# Mutating an antibody Fv against a Spo0E-like protein

The target is the Spo0E-like sporulation regulatory protein from Lentibacillus: MGRGLMDISTLAEKIASARQEMIALGLQYGLNSAPVLEASEYLDGLLNEYRSLITEKEKASDTIKHQ

The starting Fv, numbered sequentially along each chain (H: heavy, L: light; target residues have no prefix): VH: QVQLQESGPGLVKPSETLSLTCTVSGGSISSGGYLWGWIRQPPGKGLEWIGSITRYGFAAYNPSLKSRVTISVDTSKNQFSLKMNSMTAADTAVYYCARQPMYSLSSDSNEPKGAFDYWGQGTLVTVSS VL: QSALTQPPSVSGAPGQRVAISCTGSSANIGAGQPVHWYQQLPRTAPKLLIYGNSNRPSGVPDRFSGSQSGTSASLVITGLQPEDEADYFCQSWDTSLGAVVFGTGTKVTVL

This is the structural model for those sequences.
């Protein structure tokens, strides 16, 4: 059952680190630079993955309650 | 101690693609906090930044070279690489890989932000027919 | 135009003081972008000497110092030693070019 959350805490740490590095890239190369835009897209993907895991965890919890 | 070492061919024919790899030891690319850069130096001349890349593969390039340069990273091998298309005699140079500390929002870091603090020994690439 | 200009050469006798200028513009040093300095001994890779205008990495002697004013920076070597004979390069970020830029380089000769 622990594997069903797909390392949600690891994903949260990944999101925090990616956000910090995106900010650093913005300070170093400018907010509209190519690496910042790529970092932003990567971060959006991680956030979408995170939301999906939370939704599936909520669905699994609701299924158990109705049984 | 972090060490960097370039590897690749020393001779490239005109119009062909240069491919170089930098192997990092004594530290990990996947740890974060650094960009990984390529710099070149024509014999007897100055230094030219080619580009820098994060552990995630996000690269900044010198606009004068961007159209023909690709930098990539392989964190599982602790390596990053340079491809440069359409080589000419003007591209003959010593090619260096180097570590570049990232800027930080925190003031508790003494890292030399934006500088290149560790360099490989360099590898001479000659473009000749 | 080179974004950062340095004198091609400077010279001094052992024990003397030499200074190397790095002249930039409002797009780089004048925009508040930090200046870094490298020493390159003959046939070797550059070595970081000064970062963030004036900071010395561990292991760099205190006879090397850096400063910045306006659109220019300076590297000063006091007590010049024979082993200081090398090429010296400054580095900054140029906001107009969108690039890391290096100075034109200065050869220090010890007489």
């Amino acid at each position: 059952m622990g594997r069903g959350l797909m390392d949600i805490s690891t994903l949260a740490e990944k999101i925090a680190s990616a956000r910090q590095e995106m900010i650093a890239l913005g300070l170093q190369y400018g907010l509209n630079s190519a690496p910042v835009l790529e970092a932003s897209e990567y971060l959006d993907g991680l956030l979408n993955e995170y939301r999906s895991l939370i939704t599936e965890k909520e669905k699994a919890s609701d299924t158990i309650k109705h049984q | 101690q972090v060490q960097l070492q370039e590897s690749g061919p020393g001779l490239v024919k005109p119009s062909e693609t240069l491919s170089l790899t930098c192997t990092v030891s004594g530290g990990s690319i996947s740890s974060g906090g650094y960009l990984w850069g390529w710099i070149r130096q024509p014999p007897g001349k100055g230094l030219e930044w080619i580009g820098s890349i994060t552990r995630y593969g996000f690269a900044a390039y010198n606009p004068s070279l961007k159209s023909r340069v690709t930098i990539s990273v392989d964190t599982s091998k602790n390596q990053f690489s340079l491809k440069m298309n359409s080589m000419t005699a003007a591209d003959t140079a010593v090619y260096y890989c180097a570590r570049q500390p990232m800027y930080s929002l925190s003031s508790d870091s003494n890292e030399p932000k934006g500088a290149f603090d560790y360099w490989g020994q360099g590898t001479l690439v000659t473009v000749s027919s | 135009q080179s974004a950062l200009t340095q004198p091609p050469s400077v010279s001094g006798a052992p024990g003397q003081r030499v200074a190397i200028s790095c002249t930039g513009s409002s797009a780089n040093i004048g925009a508040g972008q930090p200046v870094h300095w490298y020493q390159q001994l003959p046939r070797t890779a550059p070595k970081l000497l000064i970062y963030g205008n004036s900071n010395r990495p561990s292991g760099v002697p205190d006879r090397f110092s850096g400063s910045q004013s306006g659109t220019s920076a300076s590297l000063v070597i006091t007590g010049l030693q024979p082993e200081d004979e090398a090429d010296y390069f400054c580095q900054s970020w140029d906001t107009s070019l969108g690039a890391v830029v290096f100075g034109t380089g200065t050869k220090v000769t010890v007489l």

All structures and outcomes here are computed predictions, and none has been confirmed by experiment.

## CDR-H2 and neighbouring contacts

H:A59 grazes A34, P35 and E38, while H:M102 rests against E21, A24 and L25. Is the H:A59->P/H:M102->L variant a stronger or weaker binder than the starting design?

Prediction: Neither; it binds about equally, so the starting design remains the incumbent, or best so far. Proline still skims P35 and E38, and leucine keeps methionine's partners, suggesting that either hydrophobic side chain fits at H:102.

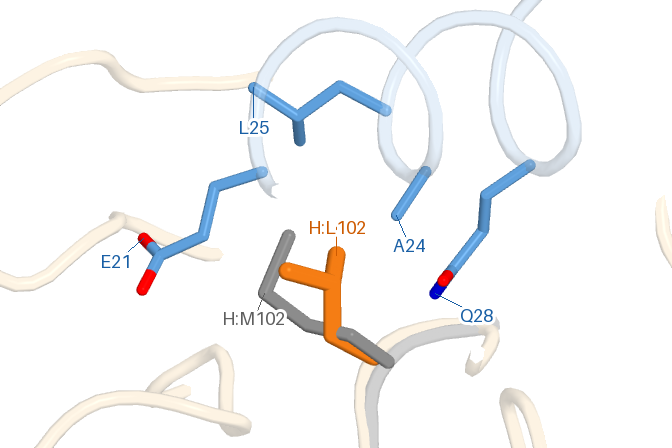
H:M102->L beside E21, A24, L25 and Q28, with the old side chain gray, the new one orange and target residues blue. In every panel, a dashed line is a polar contact in that particular model; a bond that most other predictions lack is treated as absent in the text.

H:T54 touches L25, and H:Y56 lies against E21 and Y42. Suppose someone swaps in H:T54->K/H:Y56->H. Would that be an upgrade for binding?

Prediction: No, a large downgrade. No reliable bound pose emerges. A long, charged lysine may suit hydrophobic L25 poorly, and histidine offers less packing surface than tyrosine, but either mutation could be responsible.

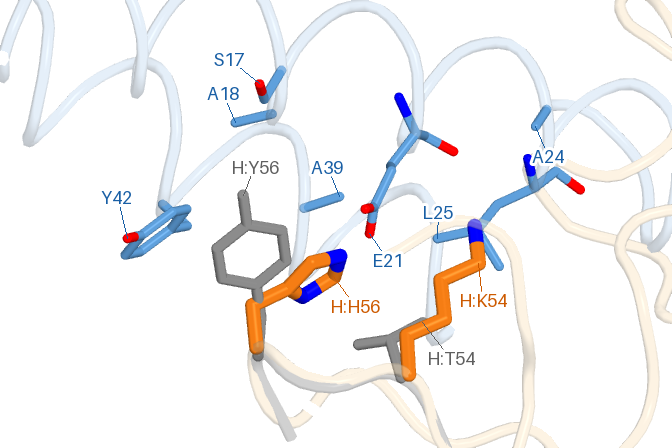
H:T54->K/H:Y56->H overlaid on the earlier pose, near E21, L25 and Y42.

H:F58 nestles among P35, E38, A39 and Y42, and H:L105 contacts I23. Is H:F58->L/H:L105->G expected to increase affinity?

Prediction: No; a steep decrease is expected. The variant cannot be placed with confidence. Both mutations remove nonpolar surface, and leucine may be unable to span the patch that the phenyl ring covers.

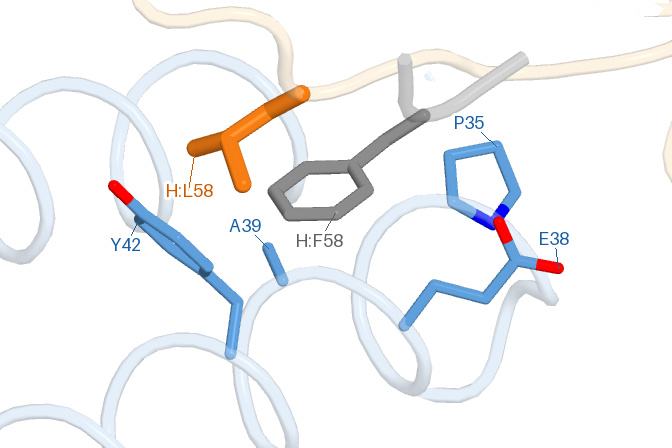
H:F58->L with P35, E38, A39 and Y42.

I'm considering H:Y56->D/H:L105->D, which replaces the ring against E21 and Y42 and the leucine against I23. Does it bind better or worse than the incumbent?

Prediction: Much worse, with no dependable pose. Aspartate at H:56 may repel E21, while at H:105 it would put a charge beside hydrophobic I23.

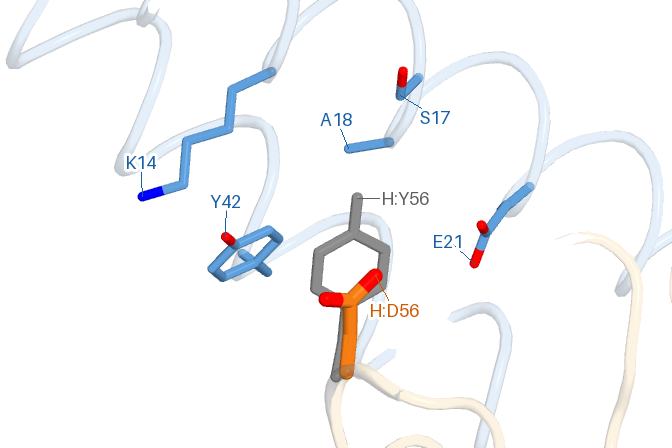
H:Y56->D superimposed on the earlier pose, near E21 and Y42.

H:L35, in CDR-H1, leans on Y29, and H:F58 covers the patch around A39. Does binding rise after H:L35->R/H:F58->Y?

Prediction: No, it falls sharply. The binding arrangement becomes uncertain. Arginine may bury a charge beside Y29, or the added tyrosine hydroxyl may crowd the target helix.

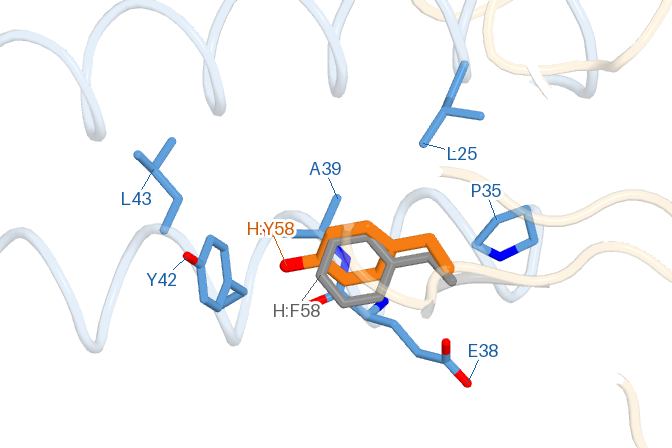
H:F58->Y placed on the earlier pose, facing P35, E38, A39 and Y42.

H:T54 meets L25, and H:L105 meets I23. Is H:T54->L/H:L105->R an upgrade over the incumbent for binding?

Prediction: No, it's a major downgrade, without a trustworthy pose. Both lysine and leucine are larger than threonine, so space at H:54 may be tight, although arginine beside I23 could also explain the loss.

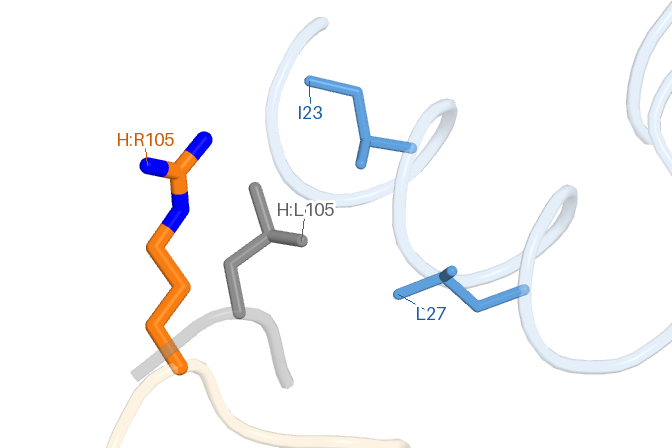
H:L105->R overlaid on the earlier pose, beside I23 and L27.

H:L35 contacts Y29, while H:Y103 lies along L27 and Q28 and hydrogen-bonds to Q28 through its backbone. Which describes H:L35->R/H:Y103->M: a stronger binder than the incumbent, or a weaker one?

Prediction: A far weaker one. Its placement is unresolved. Both variants carrying H:R35 fare badly, which casts suspicion on a charge near Y29, though neither isolates it.

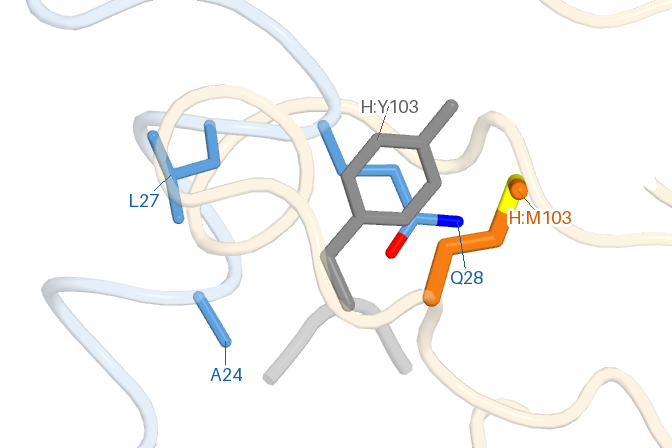
H:Y103->M superimposed on the earlier pose, with A24, L27 and Q28.

H:A60 tucks against Y29 and P35, and H:L105 against I23. Suppose the binder carries H:A60->G/H:L105->S. Would that improve binding?

Prediction: No, it is a severe downgrade, and no convincing complex emerges. Glycine removes a contacting methyl group and may loosen the backbone, while serine gives up hydrophobic surface. Either could matter.

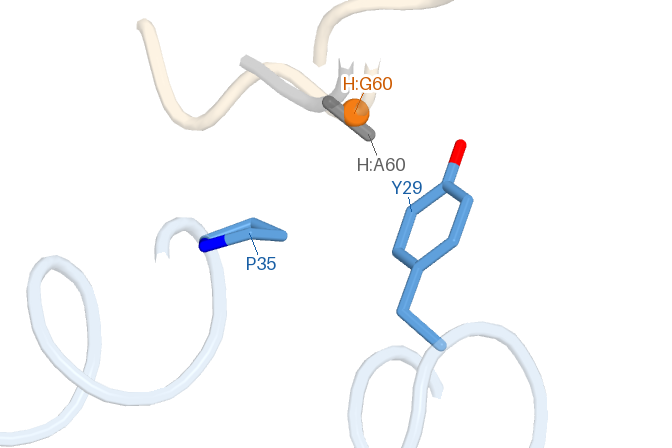
H:A60->G next to Y29 and P35.

## CDR-H3 along I23, L27 and Q28

H:A59 only brushes the target, whereas H:Y103 sits against L27 and Q28. Is H:A59->G/H:Y103->I expected to increase affinity?

Prediction: No; a decrease is expected. Isoleucine retains the packing and the backbone hydrogen bond to Q28, and glycine still grazes P35 and E38. Elsewhere, framework residue H:W49 loses contact with Y29, perhaps because a more flexible CDR-H2 or the branched isoleucine shifts the fit.

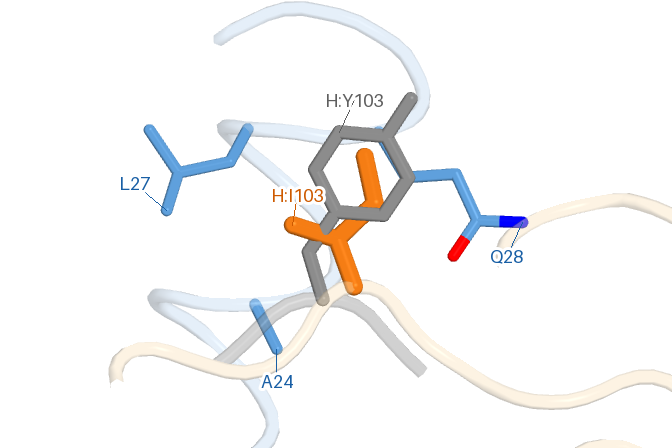
H:Y103->I beside A24, L27 and Q28.

H:L105 touches I23, and L:V100 has no lasting target contact. If I order H:L105->W/L:V100->T, should it bind better or worse than the incumbent?

Prediction: Better, and this variant becomes the incumbent. Tryptophan keeps the I23 contact, while threonine remains without a steady partner. The broad indole may bury more hydrophobic surface, but an indirect light-chain effect cannot be excluded.

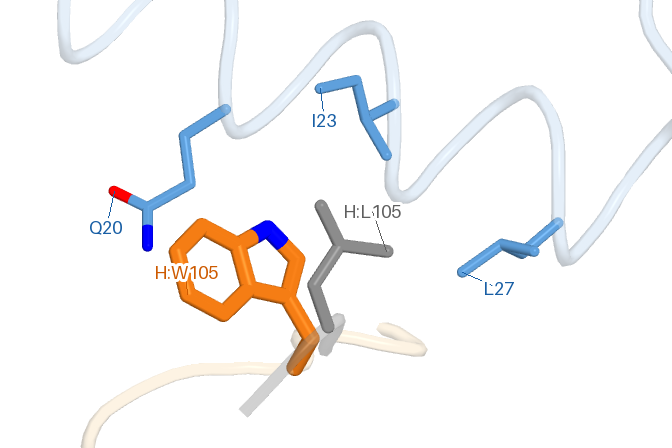
H:L105->W with Q20, I23 and L27.

H:M102 contacts E21, A24 and L25, while L:A99 makes no consistent contact. Does binding rise after H:M102->L/L:A99->S?

Prediction: No, it stays roughly flat, and the incumbent stands. Leucine again reaches the same partners, and serine gains none. H:Y103 loses its packing against Q28, apparently at little net cost.

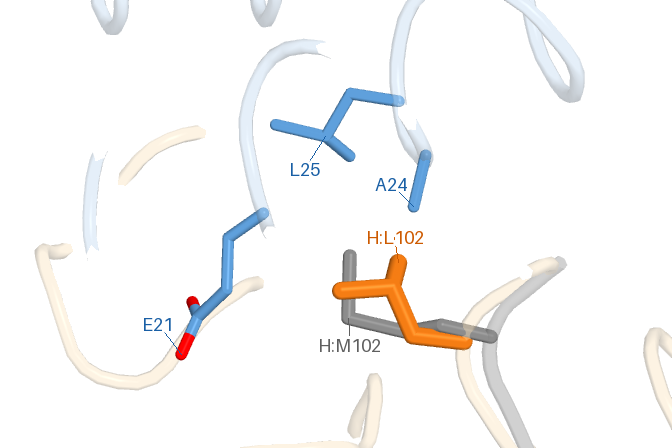
H:M102->L facing E21, A24 and L25.

H:G57 skims E38, and H:Y103 rests on L27 and Q28. Is H:G57->Y/H:Y103->K an upgrade for binding?

Prediction: No, it's a downgrade. Both new residues keep the old contacts. H:L35 even reaches Q28, and H:Y56 gains A18 and a hydrogen bond to S17, so the contacts do not explain the decline. Losing glycine's backbone freedom or placing a charge by L27 might.

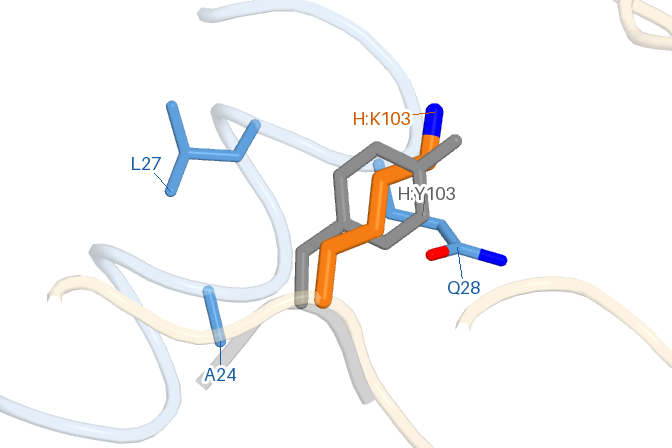
H:Y103->K near A24, L27 and Q28.

H:Y103 lies against L27 and Q28, and H:W105 against I23. Is H:Y103->M/H:W105->V a stronger or weaker binder than the incumbent?

Prediction: A stronger binder, and both mutations carry forward. Methionine keeps L27 and Q28, while valine leaves I23 and only brushes L27. The backbone of H:G33 gains a hydrogen bond to E21. Slimmer side chains may let the heavy chain settle differently, though neither mutation can take sole credit. Methionine's presence here also strengthens the suspicion against H:R35, its earlier companion.

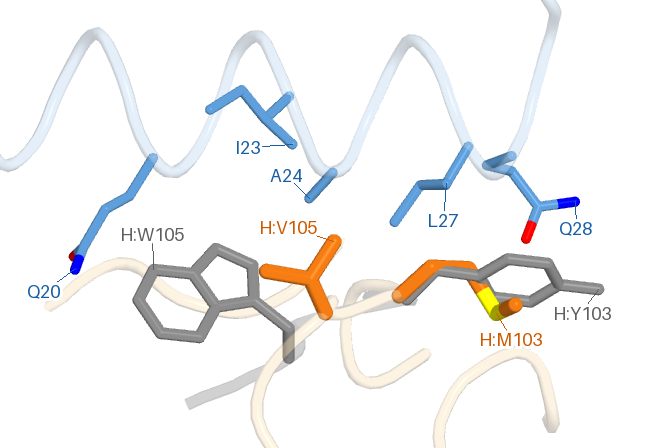
H:Y103->M/H:W105->V with I23, A24, L27 and Q28.

## Around Y29 and the flanking helices

H:S52 lightly touches Y29, and L:A99 has no regular partner. Suppose someone introduces H:S52->D/L:A99->S. Would that be an upgrade for binding?

Prediction: No, a downgrade. Aspartate hydrogen-bonds to Y29, serine adds no contact, and H:M102 loses L25. Since L:A99->S also appears in a neutral variant, aspartate is the likelier cause: stripping water from its charge may cost more than the bond repays.

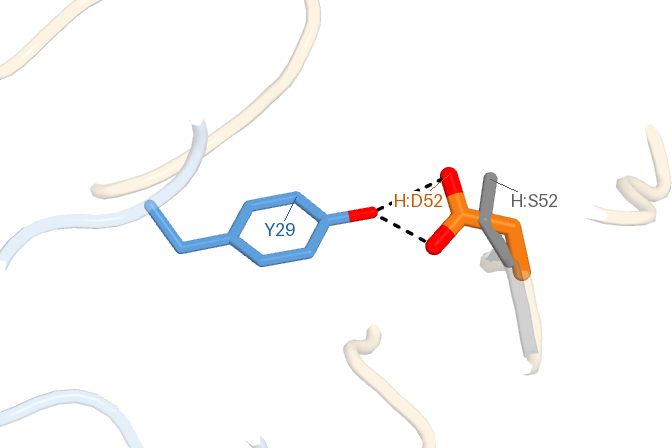
H:S52->D beside Y29.

H:M102 covers E21, A24 and L25, while H:K113 makes no persistent contact. Is H:M102->L/H:K113->R expected to increase affinity?

Prediction: No; little change is expected, and the incumbent stays. Arginine reaches L27, but leucine keeps only A24 and L25, and H:M103 loses Q28. The gain and losses may offset each other.

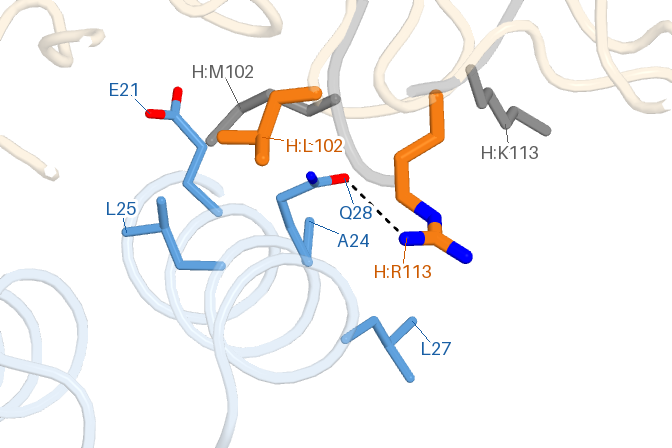
H:M102->L/H:K113->R with E21, A24, L25, L27 and Q28.

L:W93 presses against Y29, and L:T95 has no stable contact. I'm deciding whether to order L:W93->V/L:T95->S. Does it bind better or worse than the incumbent?

Prediction: Worse; binding drops. Valine contacts Q28 instead of Y29, and serine remains unengaged. H:Y56 gains E21 and a hydrogen bond to S17, and H:F58 gains L25, but the H:G33 bond to E21 disappears. These rearrangements probably cannot replace the large aromatic surface against Y29.

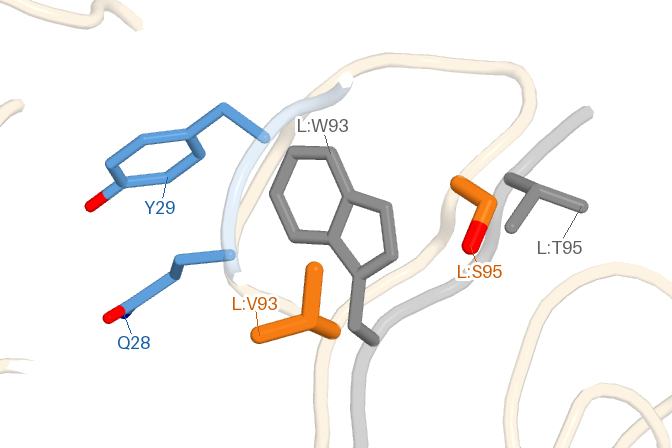
L:W93->V/L:T95->S near Q28 and Y29.

H:Y56 rests on Y42, and H:A60 fits against Y29 and P35. Does binding rise after H:Y56->E/H:A60->H?

Prediction: No, it falls steeply, leaving no credible pose. Glutamate may repel nearby E21, as suspected for aspartate, and histidine may be too bulky for alanine's niche.

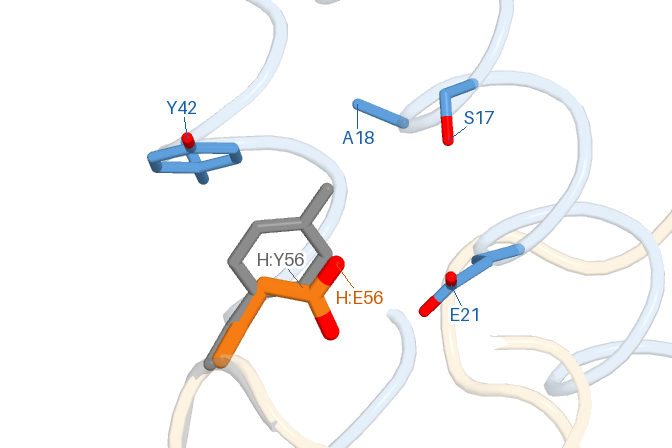
H:Y56->E laid onto the earlier pose, with S17, A18, E21 and Y42.

## The interface as a whole

The best design carries H:Y103->M/H:L105->V/L:V100->T. It is predicted to bind far better than the start, with moderate confidence in its modelled interface.

Its sequence: VH: QVQLQESGPGLVKPSETLSLTCTVSGGSISSGGYLWGWIRQPPGKGLEWIGSITRYGFAAYNPSLKSRVTISVDTSKNQFSLKMNSMTAADTAVYYCARQPMMSVSSDSNEPKGAFDYWGQGTLVTVSS VL: QSALTQPPSVSGAPGQRVAISCTGSSANIGAGQPVHWYQQLPRTAPKLLIYGNSNRPSGVPDRFSGSQSGTSASLVITGLQPEDEADYFCQSWDTSLGATVFGTGTKVTVL

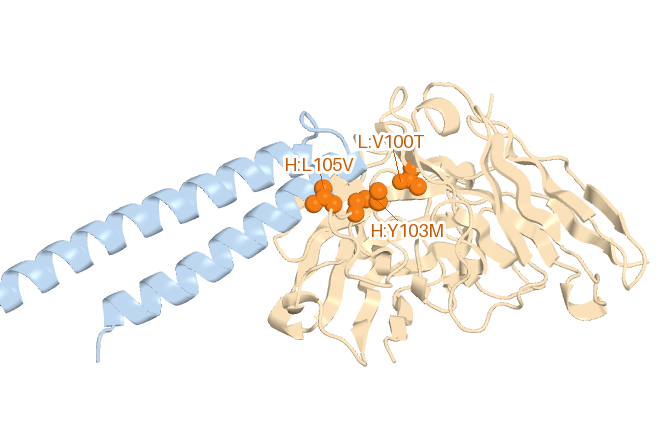
The final complex, with the target pale blue, the binder pale orange and side chains that differ from the start as orange spheres.

The predictions favor a largely nonpolar surround for Y29, built from H:L35, H:W49, small H:A60 and aromatic L:W93. They also favor keeping H:Y56 and H:F58 against Y42 and its neighbours, and compact H:T54 against L25. Polar anchoring comes from H:R55, which forms a salt bridge with E21 and a hydrogen bond to S17, and from the H:G33 backbone.

In CDR-H3, the predictions accept methionine or leucine at H:102 and favor methionine at H:103 paired with valine at H:105, even without contact to I23. They disfavor variants that put charge beside Y29, acids at H:56 or bulk at H:54, or that remove the rings at H:58 or L:93. Because the mutations come in pairs, these preferences for single positions remain inferences.